The target is a predicted kinase of the aminoglycoside phosphotransferase (APT) family from Actinomycetes, and the sequence used here may be just one domain of it. The site is mainly the face of a β-sheet near the N-terminus, rich in valine and leucine, together with the surrounding loops and the end of a helix near the C-terminus.

The target sequence is: MDEVEVVVAHSQRATLRVGDVFLKVDGDPAHAEREARAMDMAPIPTPAVLWREPPVLAIAAVPGKALGVLGEPSAASPAAWAAAGAAVRKLHDAPLPPWPGPRLDDVAAELDRECAWLLAHAVVPAEVVRRNRAIAEAALRPWTPVFVHGDLQITHVFVDGDEVTGVIDWSEAAPGDAMFDLAILTLGHEERLDEVLAGYGPGADRDVIRAWWSLRSLVASRWLIEHGFDPDARGCEFDVLRSRMREP

The starting design, a three-helix minibinder of 92 residues, is: DERLQEEYSERFRDLIQKLDNAVKDYRRAKRNSGSDSDDRIREAIEQIRDAVRDILEVLIERVERAIEDDPDNEELYEILDALRRAQERLNQ

All the structures here are computed, so every effect on binding should be read as a prediction, not a measurement.

The binder's first helix runs from target P54 and P55, across the sheet, to the target segment from E226 to D230. Its second and third helices cover the rest of the sheet, from target V4 to W51. Each trial edits the best design so far, the incumbent, and is judged against it. At the outset that is the starting design.

The first trial, A86->R, is predicted to be strongly deleterious. In the incumbent, A86 on the third helix rests against target V4, and the variant cannot be placed on the target with confidence. Alanine lets a helix lie very close to a sheet, and a long, charged arginine probably finds too little room against the valine.

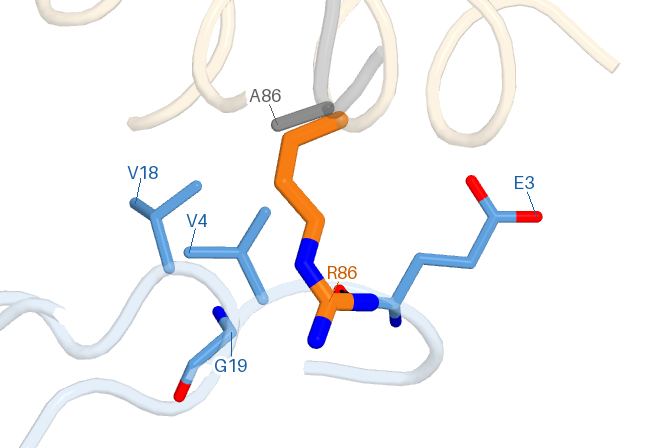
A86->R near target E3, V4 and V18, with the old side chain in gray, the new one in orange and target residues in blue. In every panel, a dashed line is a polar contact in that particular model; the description keeps to bonds found in a majority of the models.

Trial 2 makes L19->E, and the variant is expected to be a much weaker binder. L19, midway along the first helix, lies against target V6 and A9. With glutamate there, the model finds no reliable binding mode. Neither target side chain can hydrogen-bond to a carboxylate, so the likely cost is that of taking a charge out of water while giving up a hydrophobic contact.

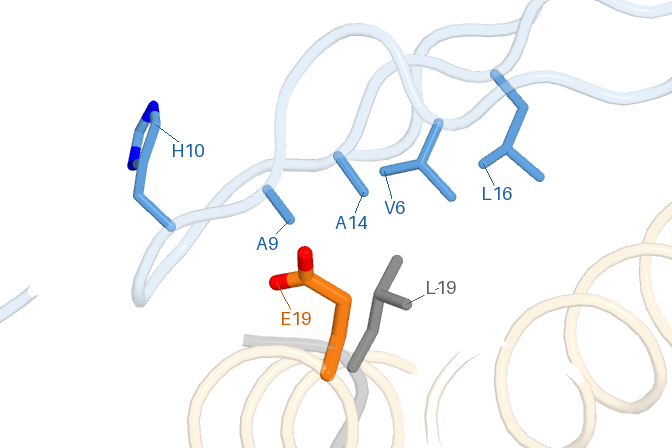
L19->E near target V6, A9 and L16, with the variant laid onto the earlier design's pose.

In trial 3, R27->F gives a far poorer predicted binder. R27, farther along the first helix, hydrogen-bonds to the backbone of target H227 and lies along target G228 and F229. Phenylalanine could in principle pair with the target's aromatic ring, but the variant has no well-defined position. Its ring cannot donate a hydrogen bond, which suggests that the arginine's polar tip matters here.

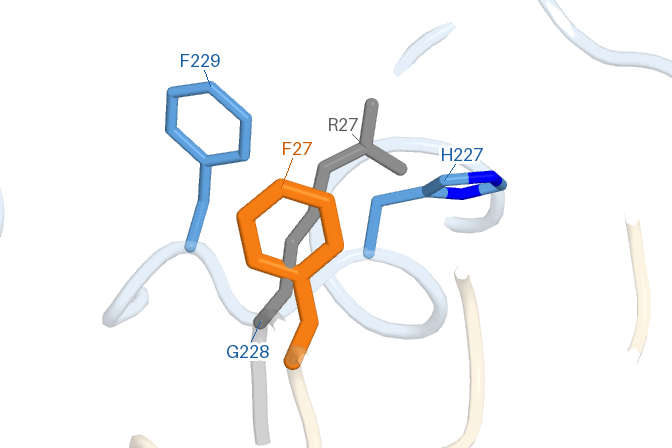
R27->F beside target H227, G228 and F229.

Trial 4 tries L19->F, which is predicted to be highly deleterious. The leucine's contacts with target V6 and A9 again give way to an uncertain pose, although this replacement is hydrophobic. Taken with the glutamate result, this implies that the position selects for shape as well as nonpolar character, and that a broad, rigid ring fits poorly where leucine sits.

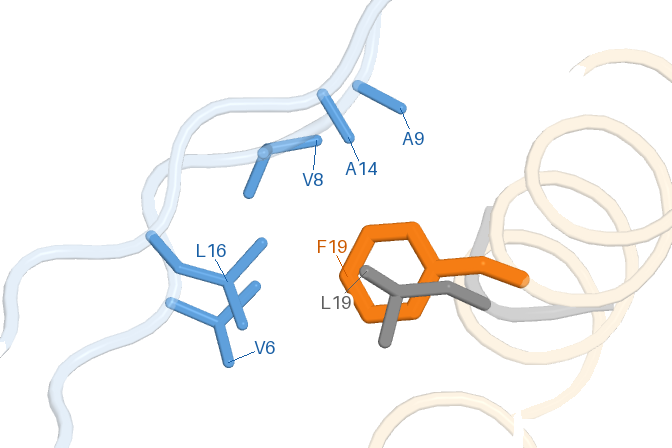
L19->F near target V6, A9 and A14.

Trial 5 combines D20->N with L56->P, and the pair is expected to make a much weaker binder. D20 on the first helix touches target H10 and hydrogen-bonds to target H227 and the backbone of target S11. L56 on the second helix only grazes target V4, L16 and V18. Asparagine removes the charge and turns one acceptor into a donor, while proline in mid-helix tends to disrupt the fold. Either could explain why the variant does not dock convincingly, and the trial cannot separate them.

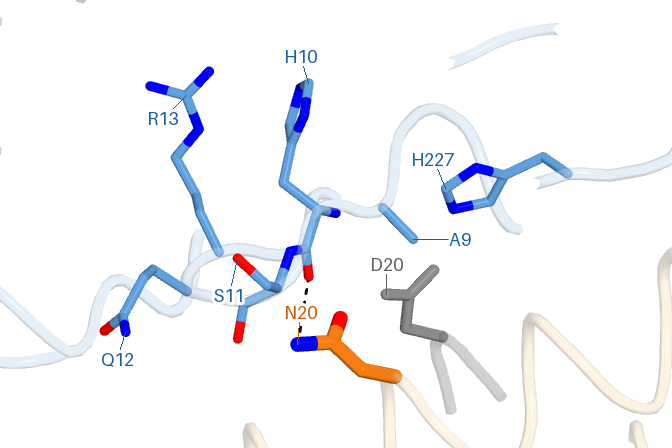
D20->N among target H10, S11 and H227.

A66->V and A82->L, made together in trial 6, yield a poorer predicted binder. A66 on the second helix sits against target W51, and A82 on the third just reaches target V18. Both edits add bulk where an alanine faces the target, and valine is also a worse helix former. Crowding is plausible, but with both changed and no dependable pose, neither edit can be singled out.

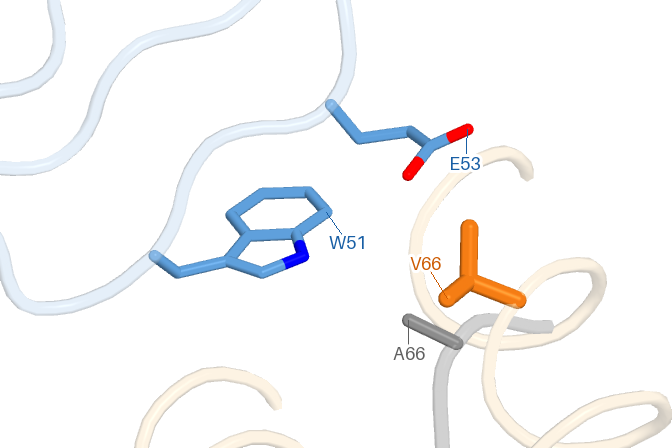
A66->V beside target W51 and E53.

In trial 7, R62->E is predicted to be deleterious. R62 on the second helix lies against target W51 and forms a salt bridge with target E53. Arginine suits this spot, offering a long, flat surface to the tryptophan and a positive charge to the glutamate. The edit would set acid beside acid, and losing the favorable pairing is a reasonable explanation for the variant's uncertain placement.

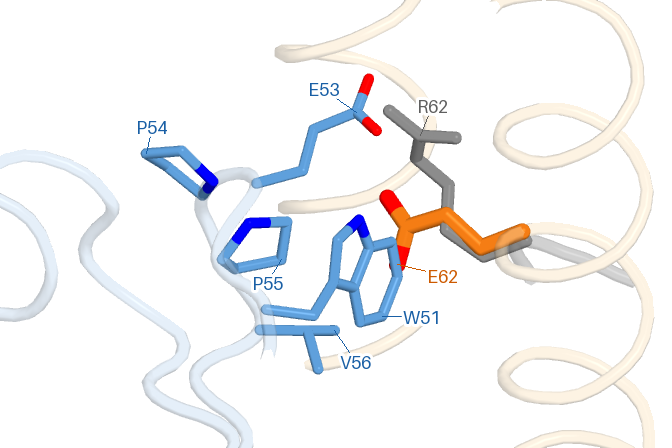
R62->E near target W51, E53 and P54.

Trial 8 pairs D20->S with R62->N, and this variant is expected to be a weaker binder. Serine is shorter than the aspartate that reaches target S11 and H227, and asparagine cannot make the salt bridge to target E53. No trustworthy complex emerges. Both replacements of R62 remove length and positive charge, which fits a need for arginine, but the D20 edit could contribute here too.

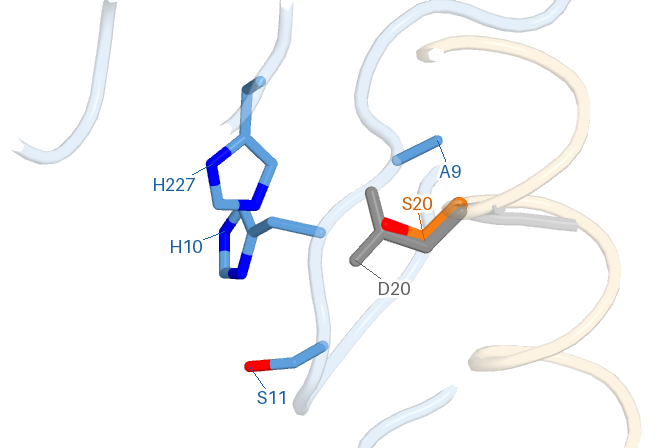
D20->S near target H10, S11 and H227.

With L56->Y in trial 9, the design becomes a much poorer predicted binder. The leucine makes only glancing contact with target V4, L16 and V18, yet the tyrosine variant fails to settle on the site. A large ring with a polar hydroxyl may not fit between the helices and this nonpolar surface. A lightly contacting residue can still have little room to change.

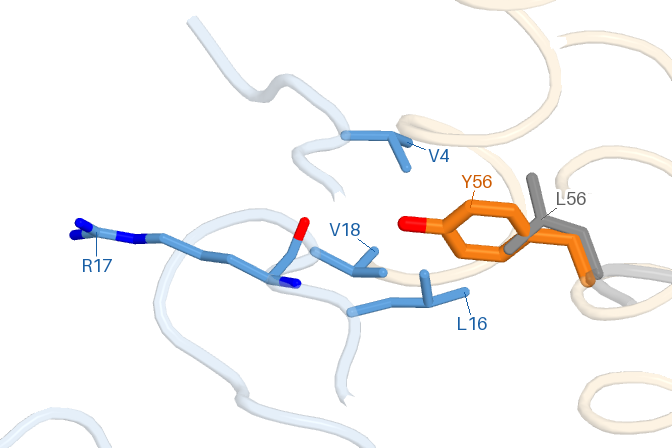
L56->Y facing target V4, L16 and V18, with the variant laid onto the earlier design's pose.

Trial 10 makes I16->D and L19->F, a combination predicted to be severely deleterious. I16 on the first helix is nestled among target Q12, R13, A14, V25 and D26, and L19 meets target V6 and A9. The variant's pose is unresolved. Aspartate would put a charge into a close-packed spot, but L19->F already carries a large predicted penalty alone, so the cost of I16->D remains unknown.

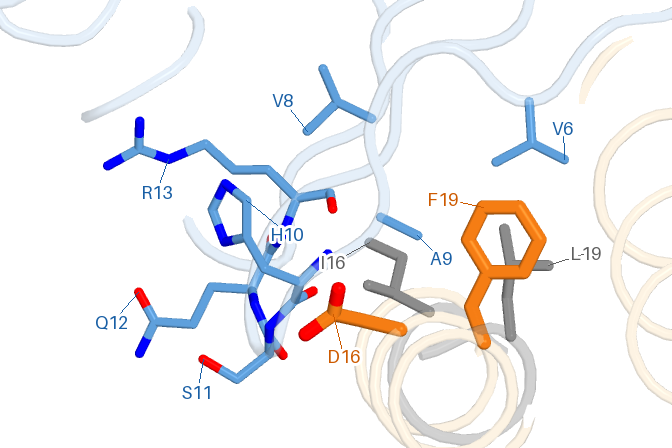
I16->D and L19->F near target V6, A9, Q12 and R13, with the variant laid onto the earlier design's pose.

Trial 11 brings S9->G and V23->Q, both on the first helix, and the result is expected to be a much stronger binder. S9 lies against target P29 and P55, whereas glycine only brushes P55. V23 grazes target A9, and glutamine lightly touches both A9 and V6. Elsewhere, binder D20 loses contact with target H10, and binder I79 with target W51. These contacts do not explain so large a gain. Removing the serine side chain may let the helix seat better, or glutamine may suit the helix better than β-branched valine, but neither edit is tested alone. Both are carried into the new incumbent.

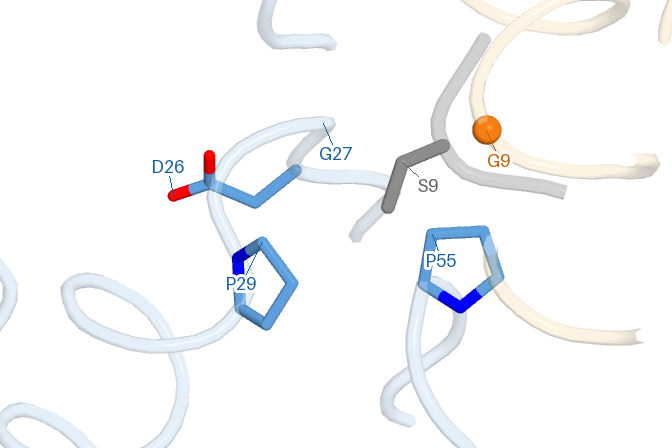
S9->G near target G27, P29 and P55.

In trial 12, F12->I produces a far poorer predicted binder. F12 on the first helix spans target V25, P55 and V56. Isoleucine keeps V25 and P55 but falls short of V56. On the second helix, binder L59 trades target L23 and V56 for V25, and binder R62 leaves target W51. The ring seems to fill a hydrophobic hollow that the smaller side chain cannot, and the neighboring packing shifts when it goes.

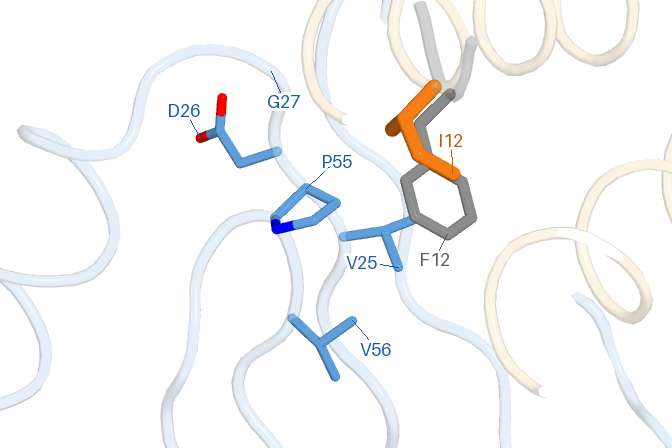
F12->I against target V25, P55 and V56.

V52->W, in trial 13, is predicted to be strongly deleterious. V52 on the second helix contacts target V4, and with tryptophan the binder has no credible position on the target. As at A86, a compact residue facing this valine is replaced with a much larger one, which probably keeps the helices from lying flat on the sheet.

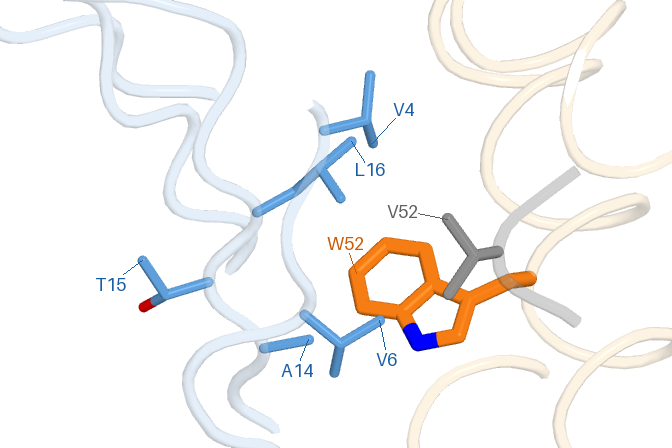
V52->W near target V4, V6 and L16.

Trial 14 makes R89->D, and the variant is a better predicted binder. In the incumbent, R89 near the end of the third helix touches target E3 and hydrogen-bonds to the backbone of target M1. Aspartate keeps the E3 contact and bonds to the backbone of target D2 instead. Binder Q5 also gains contact with target P29, and binder R62 with target E53. Charge alone would argue against an acid beside D2 and E3, but a short carboxylate is a good acceptor for backbone NH groups, and that may count for more. This variant becomes the incumbent.

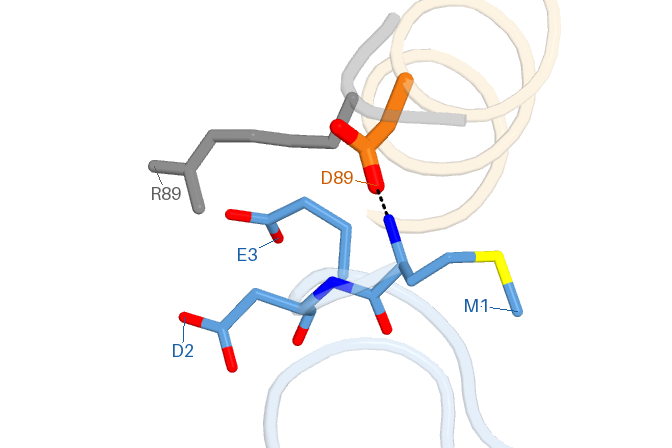
R89->D beside target M1, D2 and E3.

Trial 15 tests F12->I on this new incumbent, and it is expected to be a much weaker binder. Isoleucine again holds target V25 and P55 while losing V56, and binder L59 again loses V56 too. Binder Q5 leaves target P29, and binder I55 leaves target L16. A new hydrogen bond from binder R62 to the backbone of target P54 and a contact between binder A82 and target V18 evidently do not compensate. The same loss in two backgrounds strengthens the case for the ring.

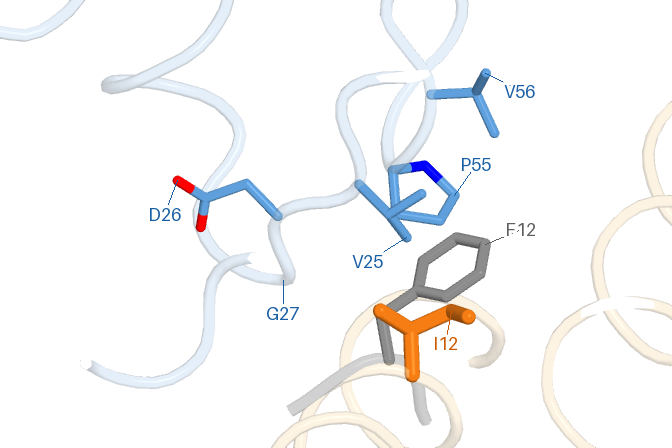
F12->I near target V25, G27, P55 and V56.

E6->N and E75->P, together in trial 16, are predicted to be neutral. Position 6 on the first helix skims target P29 with either side chain. E75 lies against target L50, a contact that proline mostly gives up, while binder A82 gains one with target V18. Position 75 is near the start of the third helix, where proline is usually easier to accommodate. Both positions look peripheral, though opposing effects could cancel, and the incumbent stays.

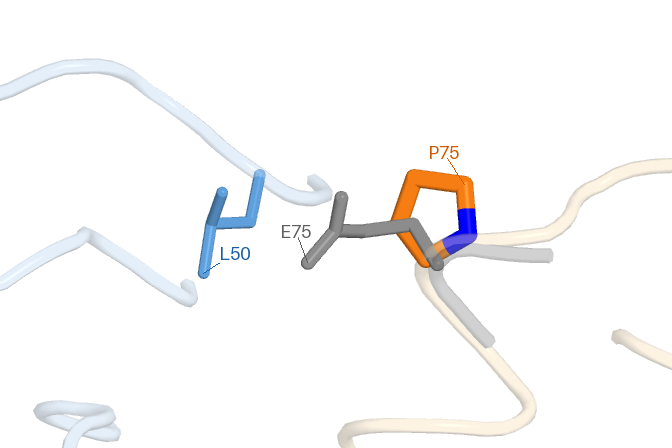
E75->P beside target L50.

In trial 17, K24->T is predicted to be beneficial. Position 24 on the first helix touches target H227 both before and after, so the contacts offer no clear explanation. Threonine may make that contact with less flexibility to lose, or it may help to remove a positive charge close to binder R27 and R28. The edit joins the incumbent.

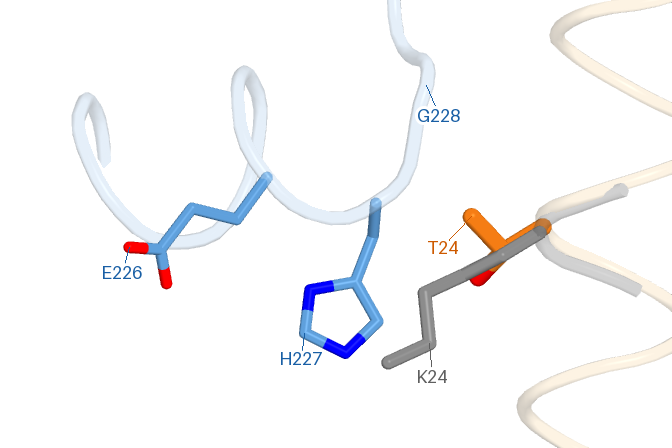
K24->T near target E226, H227 and G228.

Trial 18 makes R31->H, which is expected to leave binding about the same. R31, toward the end of the first helix, forms a salt bridge with target D230. Histidine keeps the contact but loses the bridge. An ion pair at the rim is probably exposed to water and worth little, and the incumbent keeps its arginine.

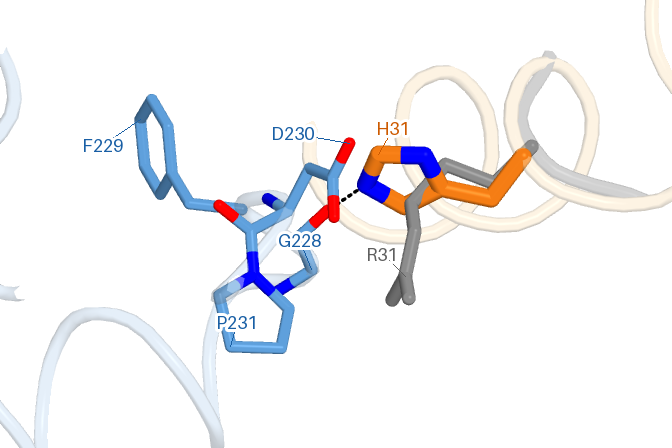
R31->H near target F229, D230 and P231.

The best design overall is the one from trial 17, carrying S9->G, V23->Q, K24->T and R89->D. It is a far better predicted binder than the starting design, and its interface is modelled with confidence.

Its sequence is: DERLQEEYGERFRDLIQKLDNAQTDYRRAKRNSGSDSDDRIREAIEQIRDAVRDILEVLIERVERAIEDDPDNEELYEILDALRRAQEDLNQ

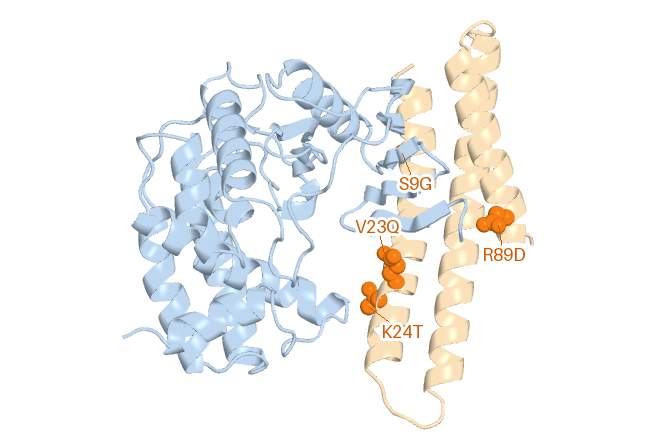
The whole final complex, with the target in pale blue, the binder in pale orange and the side chains that differ from the start as orange spheres.

What the predictions favor against this target is a closely fitted hydrophobic center. On the binder, that means an aromatic ring at 12 reaching target V25, P55 and V56, leucine at 19 over target V6 and A9, leucine at 56, and compact residues at 52 and 86 facing target V4. Binder I16, I55, L59 and L83 complete that surface in the model, and V63, A66 and L76 meet target W51, although none of these is tested alone.

Around the center, the predictions favor arginine at binder position 27 for the backbone of target H227, arginine at 62 for target W51 and E53, aspartate at 89 for the target's N-terminal backbone, and threonine at 24 against target H227. Glycine at 9 and glutamine at 23 are favored as a pair. Binder D20 is sensible to keep, but its role is unproven, since it changes only alongside other edits and its initial hydrogen bonds are absent from the final model. Binder positions 6, 31 and 75 appear more forgiving. The changes to avoid, on these predictions, are extra bulk against the sheet, charge on its nonpolar face, a smaller side chain at 12 and the loss of the arginine at 27 or 62.